# Shaping a nanobody against biotin carboxyl carrier protein

A phenylalanine stands out from a strand of this bacterial target, the biotin carboxyl carrier protein of acetyl-CoA carboxylase, near a loop rich in proline and glutamate. The effects described here, structures and rankings alike, are computed predictions that real binding may not follow.

Target sequence: MAKKKVKAKMSGVFYRRPAPEEPAYCEVGDVVKKKQVLALLETMKVFQKVKSTADGKIVEILAENEQPLKDGDVMFIIETE

Starting nanobody: QVQLVETGGGLVQTGGSLRLSCKASGRRFSFYTMGWFRQAPGKERDFVAKIEAFEGSTTYADSVKGRFTISRDNASNMVYLLMNNLKPEDTAVYYCAAVPLGYEFDENTNNYPYWGQGTQVTVSS

Co-folded model of the target and the binder:
Amino acid sequence: MAKKKVKAKMSGVFYRRPAPEEPAYCEVGDVVKKKQVLALLETMKVFQKVKSTADGKIVEILAENEQPLKDGDVMFIIETE
Amino acid sequence: QVQLVETGGGLVQTGGSLRLSCKASGRRFSFYTMGWFRQAPGKERDFVAKIEAFEGSTTYADSVKGRFTISRDNASNMVYLLMNNLKPEDTAVYYCAAVPLGYEFDENTNNYPYWGQGTQVTVSS
């Protein structure tokens, strides 16, 4: 089984959910499809959808809700195949 | 948790205009796609318009294009529907709805978890 990393493409604030009262977009163990929204990244007051790059299962979530991230930080690890 | 309250409905003559307002309670209003739906007597609830989260794109049902305008004010947690050139077939209860960013819009009601109680719009001949 291969693992794919989903990395932040720029510095920003990581959001697991759209609002405090909403469920997170995904959890460890979830099966996700390519282009499925996994999180948001807020950069300079613009929100980018963080989308899965592959079909697979989320095996790690490496950022906390509202955590500042830097360009290149790994947000998710997805197990493919 | 998100609560939606519509106002601005009423009786208006054919060709007239009306502006509906929807006040949303809850945090991160800008993170929600907002929609307007309507239900005429004896009919299913129909899509009217949506405006995507933030200052996103707008989408309109064909029957209202060019006549209705949806807009939002994220600072005041408001979404509006400006209805111009109203016709008798626009008579309905109008509902505001909300869905968090990252969810696909479904013109059926399946993807909208939050709804207002509706406001009546009546267009007389």
């Amino acid at each position: 089984m291969a693992k794919k990393k989903v990395k932040a493409k720029m510095s920003g604030v990581f959001y697991r959910r759209p609002a405090p009262e909403e469920p997170a977009y995904c959890e460890v163990g979830d099966v996700v499809k390519k282009k499925q929204v996994l999180a948001l990244l807020e950069t300079m007051k613009v929100f980018q959808k963080v989308k899965s790059t592959a079909d697979g299962k989320i095996v790690e979530i490496l950022a906390e809700n509202e955590q500042p991230l830097k360009d290149g930080d790994v947000m998710f690890i997805i197990e493919t195949e | 948790q998100v609560q939606l309250v519509e106002t601005g409905g009423g009786l208006v003559q054919t060709g007239g205009s009306l502006r509906l307002s929807c006040k949303a309670s809850g945090r991160r209003f800008s993170f929600y796609t907002m929609g307007w739906f309507r239900q005429a007597p004896g009919k299913e609830r129909d899509f009217v318009a949506k405006i995507e989260a933030f200052e996103g794109s707008t989408t309109y049902a064909d029957s209202v294009k060019g006549r209705f305008t949806i807009s939002r004010d994220n600072a005041s947690n408001m979404v509006y529907l400006l209805m111009n050139n109203l016709k008798p077939e626009d008579t309905a209860v109008y509902y505001c709805a909300a869905v968090p960013l990252g969810y696909e819009f479904d013109e059926n009601t399946n993807n909208y978890p939050y709804w207002g109680q509706g406001t009546q719009v009546t267009v007389s001949s």

Numbering runs sequentially along each chain, without an antibody numbering scheme. Replaced residues always belong to the nanobody, and their contact partners to the target. Each variant is built on and compared with the reference, the best design so far.

## 1. Position 54

The first variant has glutamine in place of Phe54 in CDR2, whose contacts are unknown because the starting design has no reliable pose. It ranks better and becomes the reference. Gln54 only grazes the target's Phe47, too little to explain the gain.

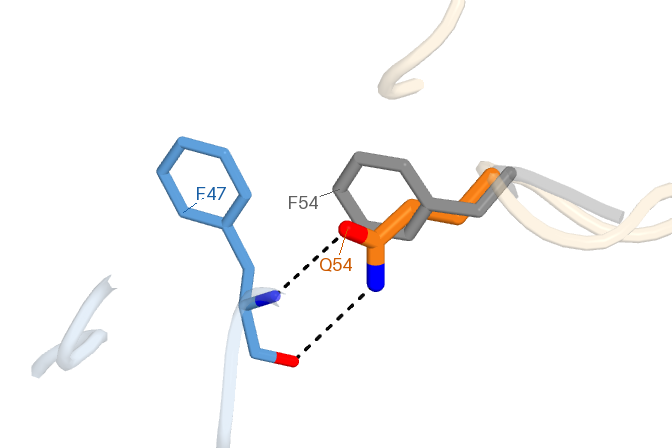
Glutamine in place of Phe54 beside target Phe47, with the old side chain gray, the new one orange and target residues blue. The close-ups each come from a single predicted structure, whose polar contacts are dashed; the text counts only contacts that most of the models share.

## 2. Position 32

In CDR1, Tyr32 rests against the target's Ala19 and Glu22 and hydrogen bonds to the latter. With phenylalanine in place of Tyr32, the variant scores below the reference. No dependable pose remains. Only a hydroxyl is removed, so its bond to Glu22 probably helps position the nanobody.

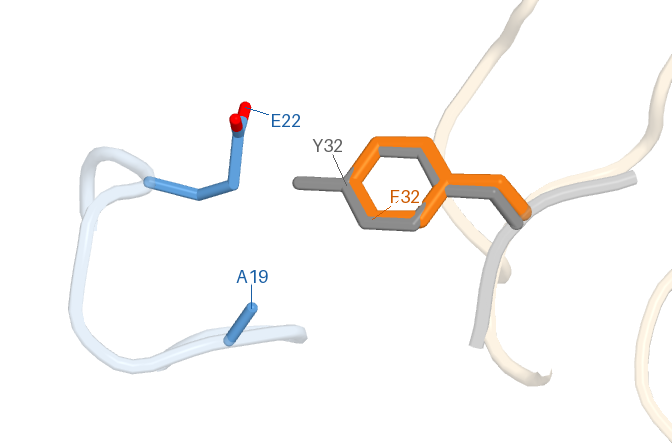
Phenylalanine in place of Tyr32, with target Ala19 and Glu22.

## 3. Positions 54 and 102

Leucine in place of Gln54 accompanies isoleucine in place of Gly102, a CDR3 residue that skims the target's Tyr25, Val37 and Lys49. The pair ranks far worse. The pose is uncertain, and either the lost amide or the added bulk could be responsible.

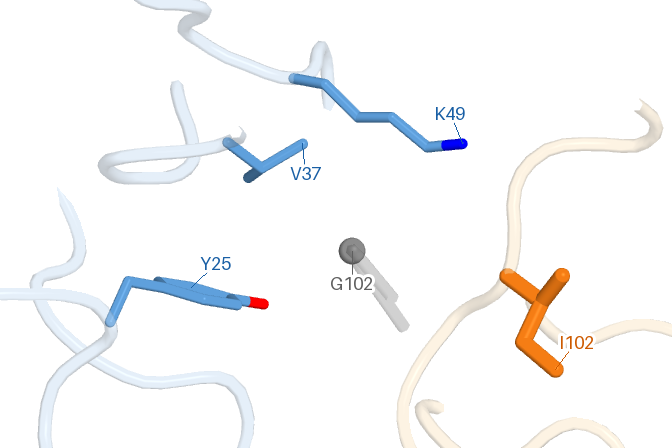
Isoleucine in place of Gly102, laid onto the earlier pose near target Tyr25, Val37 and Lys49.

## 4. Positions 27, 101 and 103

This variant has histidine in place of Arg27, valine in place of Leu101 and tryptophan in place of Tyr103. Arg27 lies against the target's Pro20 and Glu21, bonding to Glu21 through its backbone. Leu101 touches Leu40 and makes a backbone hydrogen bond to Tyr25, against which Tyr103 rests.

The variant scores far above the reference and succeeds it. The old contacts at these positions persist, while His27 adds a hydrogen bond to Glu21, Val101 reaches Phe47, and the larger ring of Trp103 spreads over Glu22 and Pro23. The nanobody's Arg28 leaves Pro20 for Tyr15 and a salt bridge with Glu66, and its Phe31 also meets Tyr15. The broader interface plausibly explains the gain, though no single replacement can be credited.

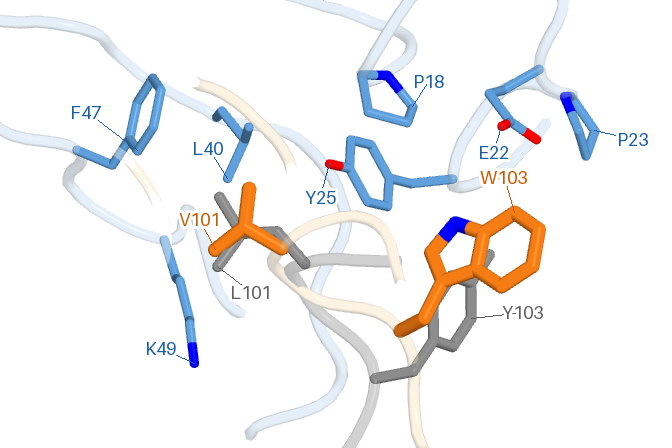
Valine in place of Leu101 and tryptophan in place of Tyr103, with target residues including Glu22, Pro23, Tyr25, Leu40 and Phe47.

## 5. Positions 31, 102 and 114

Phe31 nestles among the target's Tyr15, Pro18, Leu40 and Phe47, Gly102 makes only glancing contact, and CDR3's Tyr114 touches and hydrogen bonds to Glu22. Serine in place of Phe31, glutamine in place of Gly102 and phenylalanine in place of Tyr114 together rank far worse. The variant finds no reliable pose. Losing a ring, crowding the glycine site or removing a hydroxyl could each contribute.

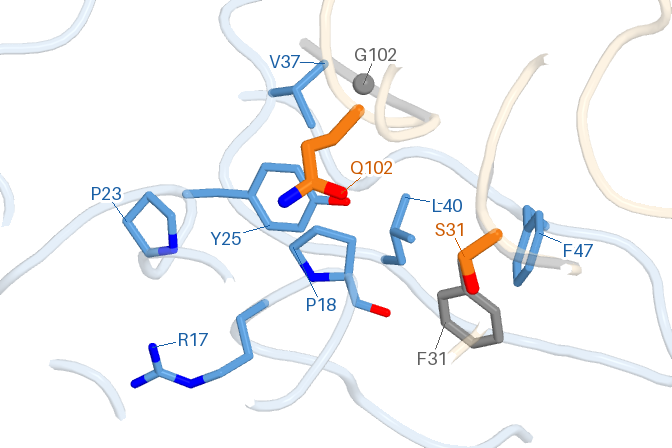
Glutamine in place of Gly102 and serine in place of Phe31, laid onto the earlier pose near target Pro18, Tyr25, Val37, Leu40 and Phe47.

## 6. Positions 31 and 114

The same two aromatic residues change again, with histidine in place of Phe31 in the hydrophobic patch and histidine in place of Tyr114 beside the target's Glu22. Scoring above the reference, this variant takes over.

His31 still fits against Tyr15, Leu40 and Phe47, now touches Glu42, and hydrogen bonds to both Glu42 and the Pro18 backbone. His114 keeps the bond to Glu22 but loses the packing, and the nanobody's Gln54 loses contact with Lys45. A polar ring seems to suit a greasy patch with an acidic edge, although the two replacements share the result.

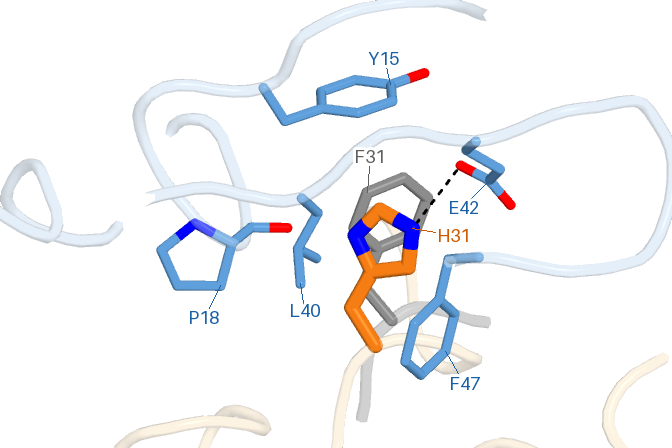
Histidine in place of Phe31, with target Tyr15, Pro18, Leu40, Glu42 and Phe47.

## 7. Position 102

Alanine in place of Gly102 adds one methyl group where the nanobody brushes the target's Tyr25, Val37 and Lys49. The variant ranks far worse. Ala102 presses against Val37 and Lys49, but the nanobody's His31 loses Leu40 and its bond to Glu42, and its Ala53 loses Phe47. Even a methyl may push the surfaces out of register, which would also fit the isoleucine and glutamine variants.

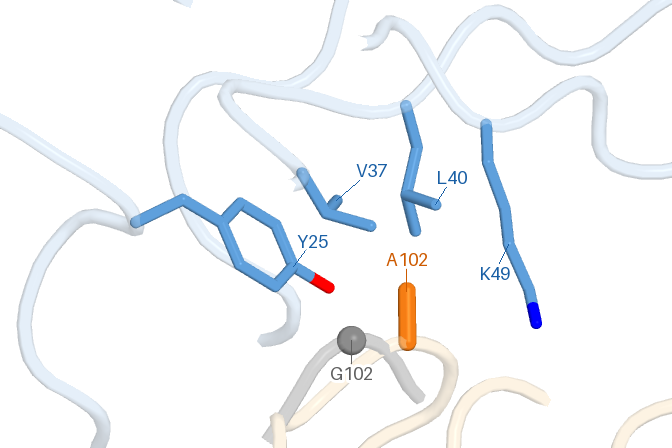
Alanine in place of Gly102, with target Tyr25, Val37, Leu40 and Lys49.

## 8. Position 54

By now Gln54 lies against the target's Val46 and Phe47 and hydrogen bonds to the Phe47 backbone. Isoleucine in place of Gln54 scores far below the reference. It hardly reaches Phe47, the nanobody's Arg28 loses its bonds to Tyr15 and Glu66, and its His31 parts from Tyr15. The amide probably secures the target's strand in a way that a hydrocarbon cannot.

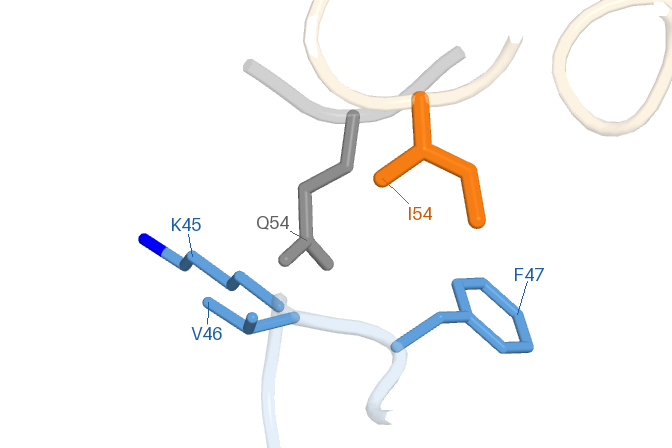
Isoleucine in place of Gln54, with target Lys45, Val46 and Phe47.

## 9. Position 30

Ser30 in CDR1 scarcely meets the target's Glu42 and Phe47. With histidine in place of Ser30, the design ranks better and becomes the reference. His30 leans on Glu42 and hydrogen bonds to it, while neighboring His31 regains packing against Pro18. The longer side chain likely bridges a gap that serine leaves open.

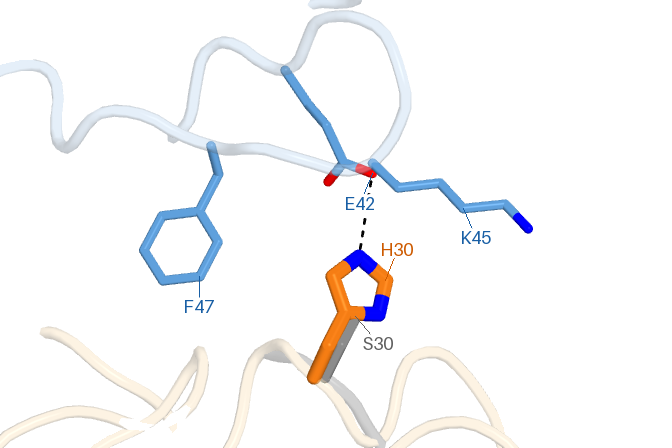
Histidine in place of Ser30, with target Glu42, Lys45 and Phe47.

## 10. Position 32

Proline in place of Tyr32 changes the residue that covers the target's Ala19 and bonds to Glu22. This ranks far worse, leaving no trustworthy pose. Like phenylalanine, proline lacks the hydroxyl, and it also removes the aromatic ring and may distort CDR1.

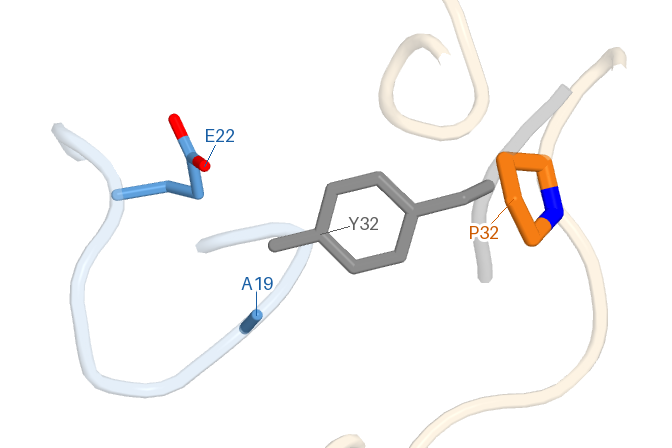
Proline in place of Tyr32, with target Ala19 and Glu22.

## 11. Positions 28, 30 and 102

Here leucine in place of Arg28 joins valine in place of His30 and proline in place of Gly102. Arg28 touches the target's Tyr15 and Ala19 and pairs with Glu66, His30 bonds to Glu42, and Gly102 skims Tyr25 and Val37. The variant falls far below the reference, with no settled pose. Both glutamates lose a polar partner and the glycine site is filled, so the cause cannot be isolated.

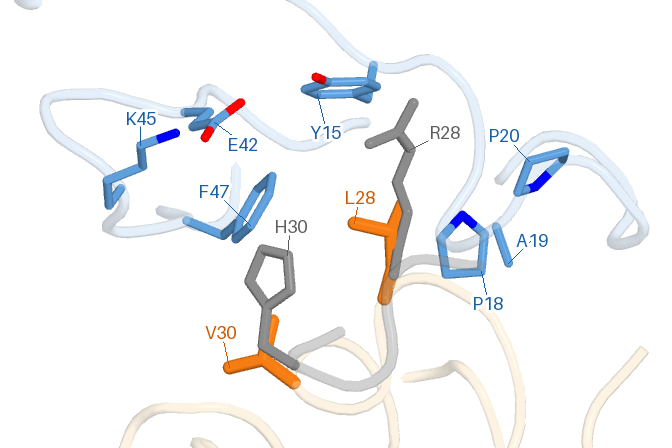
Leucine in place of Arg28 and valine in place of His30, with target residues including Tyr15, Ala19 and Glu42.

## 12. Position 31

His31 occupies the target's hydrophobic patch, bonding to Glu42 and the Pro18 backbone. Arginine in place of His31 ranks worse. It keeps the packing and the backbone bond, and forms a salt bridge with Glu42. However, the nanobody's Arg28 loses its bridge to Glu66, its His30 stops packing against Glu42, and its Ala53 leaves Phe47. The longer side chain apparently unsettles its neighbors more than the new charge pair repays.

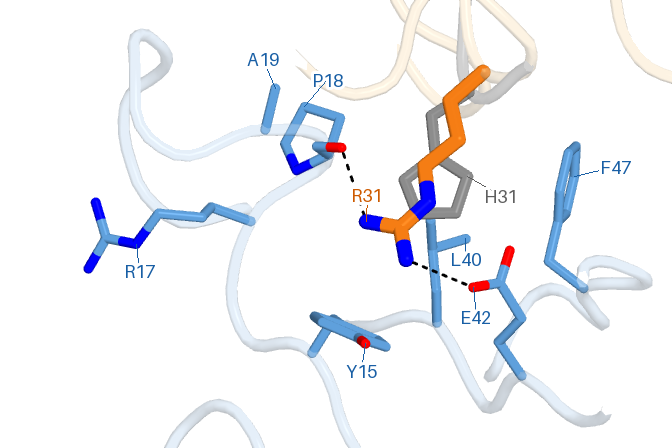
Arginine in place of His31, with target residues including Tyr15, Pro18, Leu40, Glu42 and Phe47.

## 13. Positions 30, 54 and 101

Serine in place of His30 and isoleucine in place of Gln54 alter the partners of the target's Glu42 and Phe47 backbone. They come with tyrosine in place of Val101, which touches Leu40 and Phe47 and bonds to Tyr25. The combination scores far below the reference.

Neither Ser30 nor Ile54 holds a lasting contact, and Tyr101 trades Phe47 for Lys49. The nanobody's Arg28 loses Glu66, and its His31 loses Tyr15 and Leu40. Since isoleucine at 54 is costly alone, tyrosine need not be the cause.

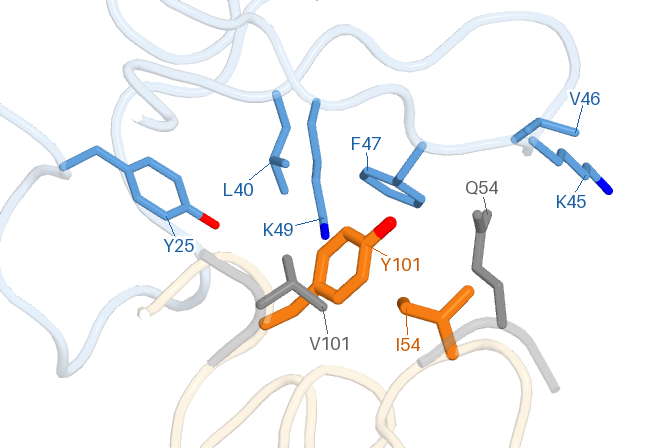
Tyrosine in place of Val101 and isoleucine in place of Gln54, with target residues including Leu40, Val46, Phe47 and Lys49.

## 14. Positions 28, 31 and 54

Arg28, His31 and Gln54 bond to the target's Glu66, Glu42 and Phe47 backbone, respectively. A variant with isoleucine in place of Arg28, valine in place of His31 and arginine in place of Gln54 ranks far worse. Its pose is unresolved, perhaps because several polar anchors change at once.

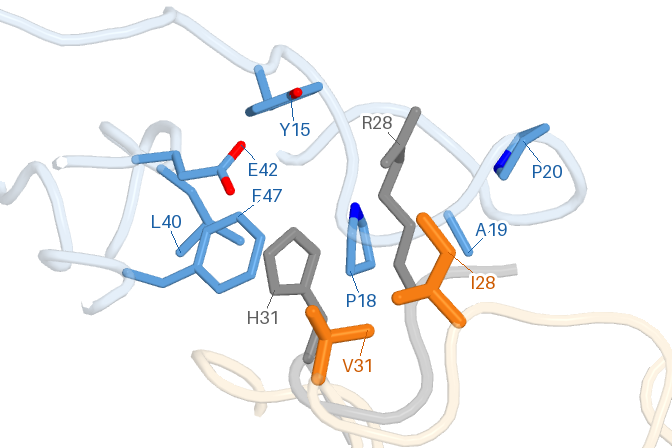
Valine in place of His31 and isoleucine in place of Arg28, with target residues including Tyr15, Pro18, Leu40 and Glu42.

## 15. Positions 30, 32 and 100

Leucine in place of His30 and tryptophan in place of Tyr32 change partners of the target's Glu42 and Glu22. Arginine in place of Pro100 changes a CDR3 residue lying against Pro18 and Glu22. Together they score far below the reference and yield no convincing pose. Lost hydrogen bonds and crowding near Glu22 are both plausible reasons.

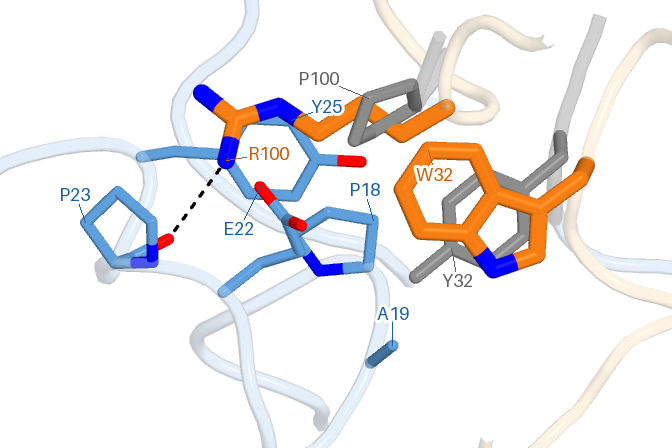
Arginine in place of Pro100 and tryptophan in place of Tyr32, with target residues including Pro18, Ala19 and Glu22.

## 16. Position 28

Arg28 stretches past the target's Tyr15 and Ala19 to its salt bridge with Glu66. Tyrosine in place of Arg28 ranks about level with the reference, which is retained. Tyr28 keeps the packing, adds Pro20 and hydrogen bonds to Glu66. Reach and a hydrogen bond donor may matter more here than charge.

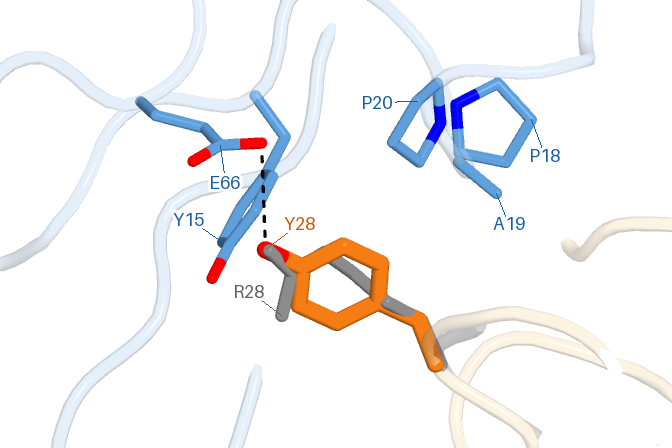
Tyrosine in place of Arg28, with target Tyr15, Pro18, Ala19, Pro20 and Glu66.

## 17. Positions 54, 101 and 104

This variant has glycine in place of Gln54, tyrosine in place of Val101 and aspartate in place of Glu104. Gln54 and Val101 both touch the target's Phe47, whereas Glu104 has no consistent partner. It ranks worse.

Gly54 only grazes Phe47, Tyr101 keeps valine's contacts and adds Lys49, and Asp104 stays unengaged. The nanobody's His30 shifts its packing from Glu42 to Phe47, and its His31 loses packing against Pro18. The missing glutamine bond is a likely but unisolated cause.

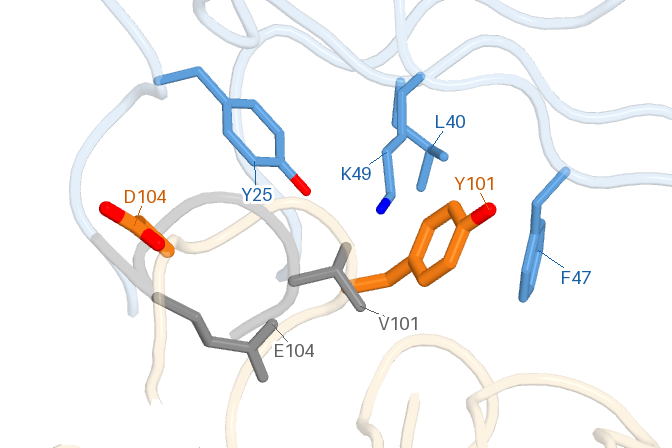
Tyrosine in place of Val101 and aspartate in place of Glu104, with target Tyr25, Leu40, Phe47 and Lys49.

## 18. Positions 27, 103 and 114

Arginine in place of His27, leucine in place of Trp103 and tyrosine in place of His114 all affect residues facing the target's loop from Pro20 to Tyr25. The variant scores far below the reference.

Arg27 forms a salt bridge with Glu21 but no longer packs against it, Tyr114 bonds to and touches Glu22, and Leu103 retains only Tyr25. The nanobody's Glu104 gains a salt bridge with Lys49, while its Gln54 leaves Val46 and switches backbone partners from Phe47 to Lys45. Its His30 also loses packing against Glu42. The new charge pairs seem not to offset the lost fit.

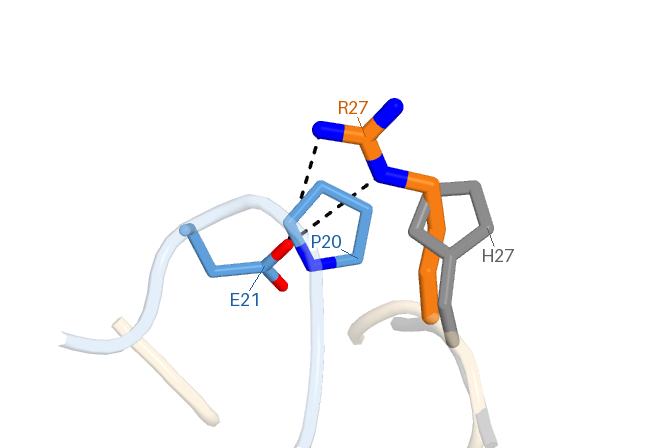
Arginine in place of His27, with target Pro20 and Glu21.

## What this target wants

The best design is variant 9, which ranks far better than the start and has a confidently predicted interface. It carries forward His27, His30, His31, Gln54, Val101, Trp103 and His114.

Final nanobody: QVQLVETGGGLVQTGGSLRLSCKASGHRFHHYTMGWFRQAPGKERDFVAKIEAQEGSTTYADSVKGRFTISRDNASNMVYLLMNNLKPEDTAVYYCAAVPVGWEFDENTNNYPHWGQGTQVTVSS

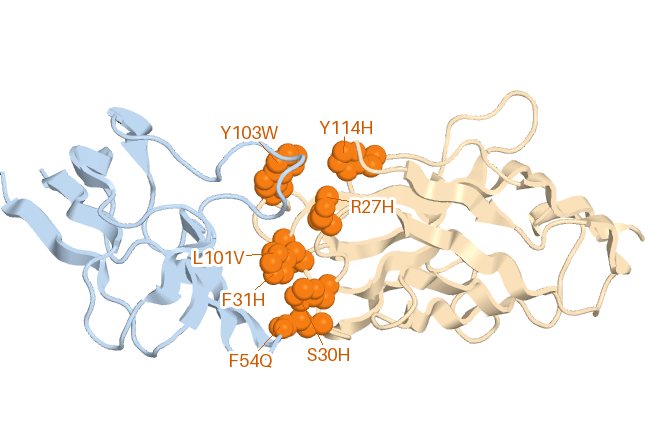
The final complex, with the target pale blue, the nanobody pale orange and side chains that differ from the start as orange spheres.

The predictions favor side chains that both pack and hydrogen bond, especially in CDR1. Histidines at 30 and 31 engage the target's Glu42, with His31 also covering Tyr15, Pro18, Leu40 and Phe47. Position 32 favors tyrosine, whose hydroxyl meets Glu22, and position 28 accepts arginine or tyrosine reaching to Glu66. In CDR2, glutamine at 54 suits the Phe47 backbone.

In CDR3, the favored arrangement has Pro100 against the target's Pro18, Val101 against Leu40 and Phe47, and a broad ring at 103 over Pro23 and Tyr25. Histidines at 27 and 114 bond to Glu21 and Glu22. These choices are supported only in combination.

The predictions argue against any side chain at 102, hydrophobic replacements at 54 and removal of the Tyr32 hydroxyl. They also disfavor adding a salt bridge when it displaces neighboring contacts, as arginine at 31 appears to do.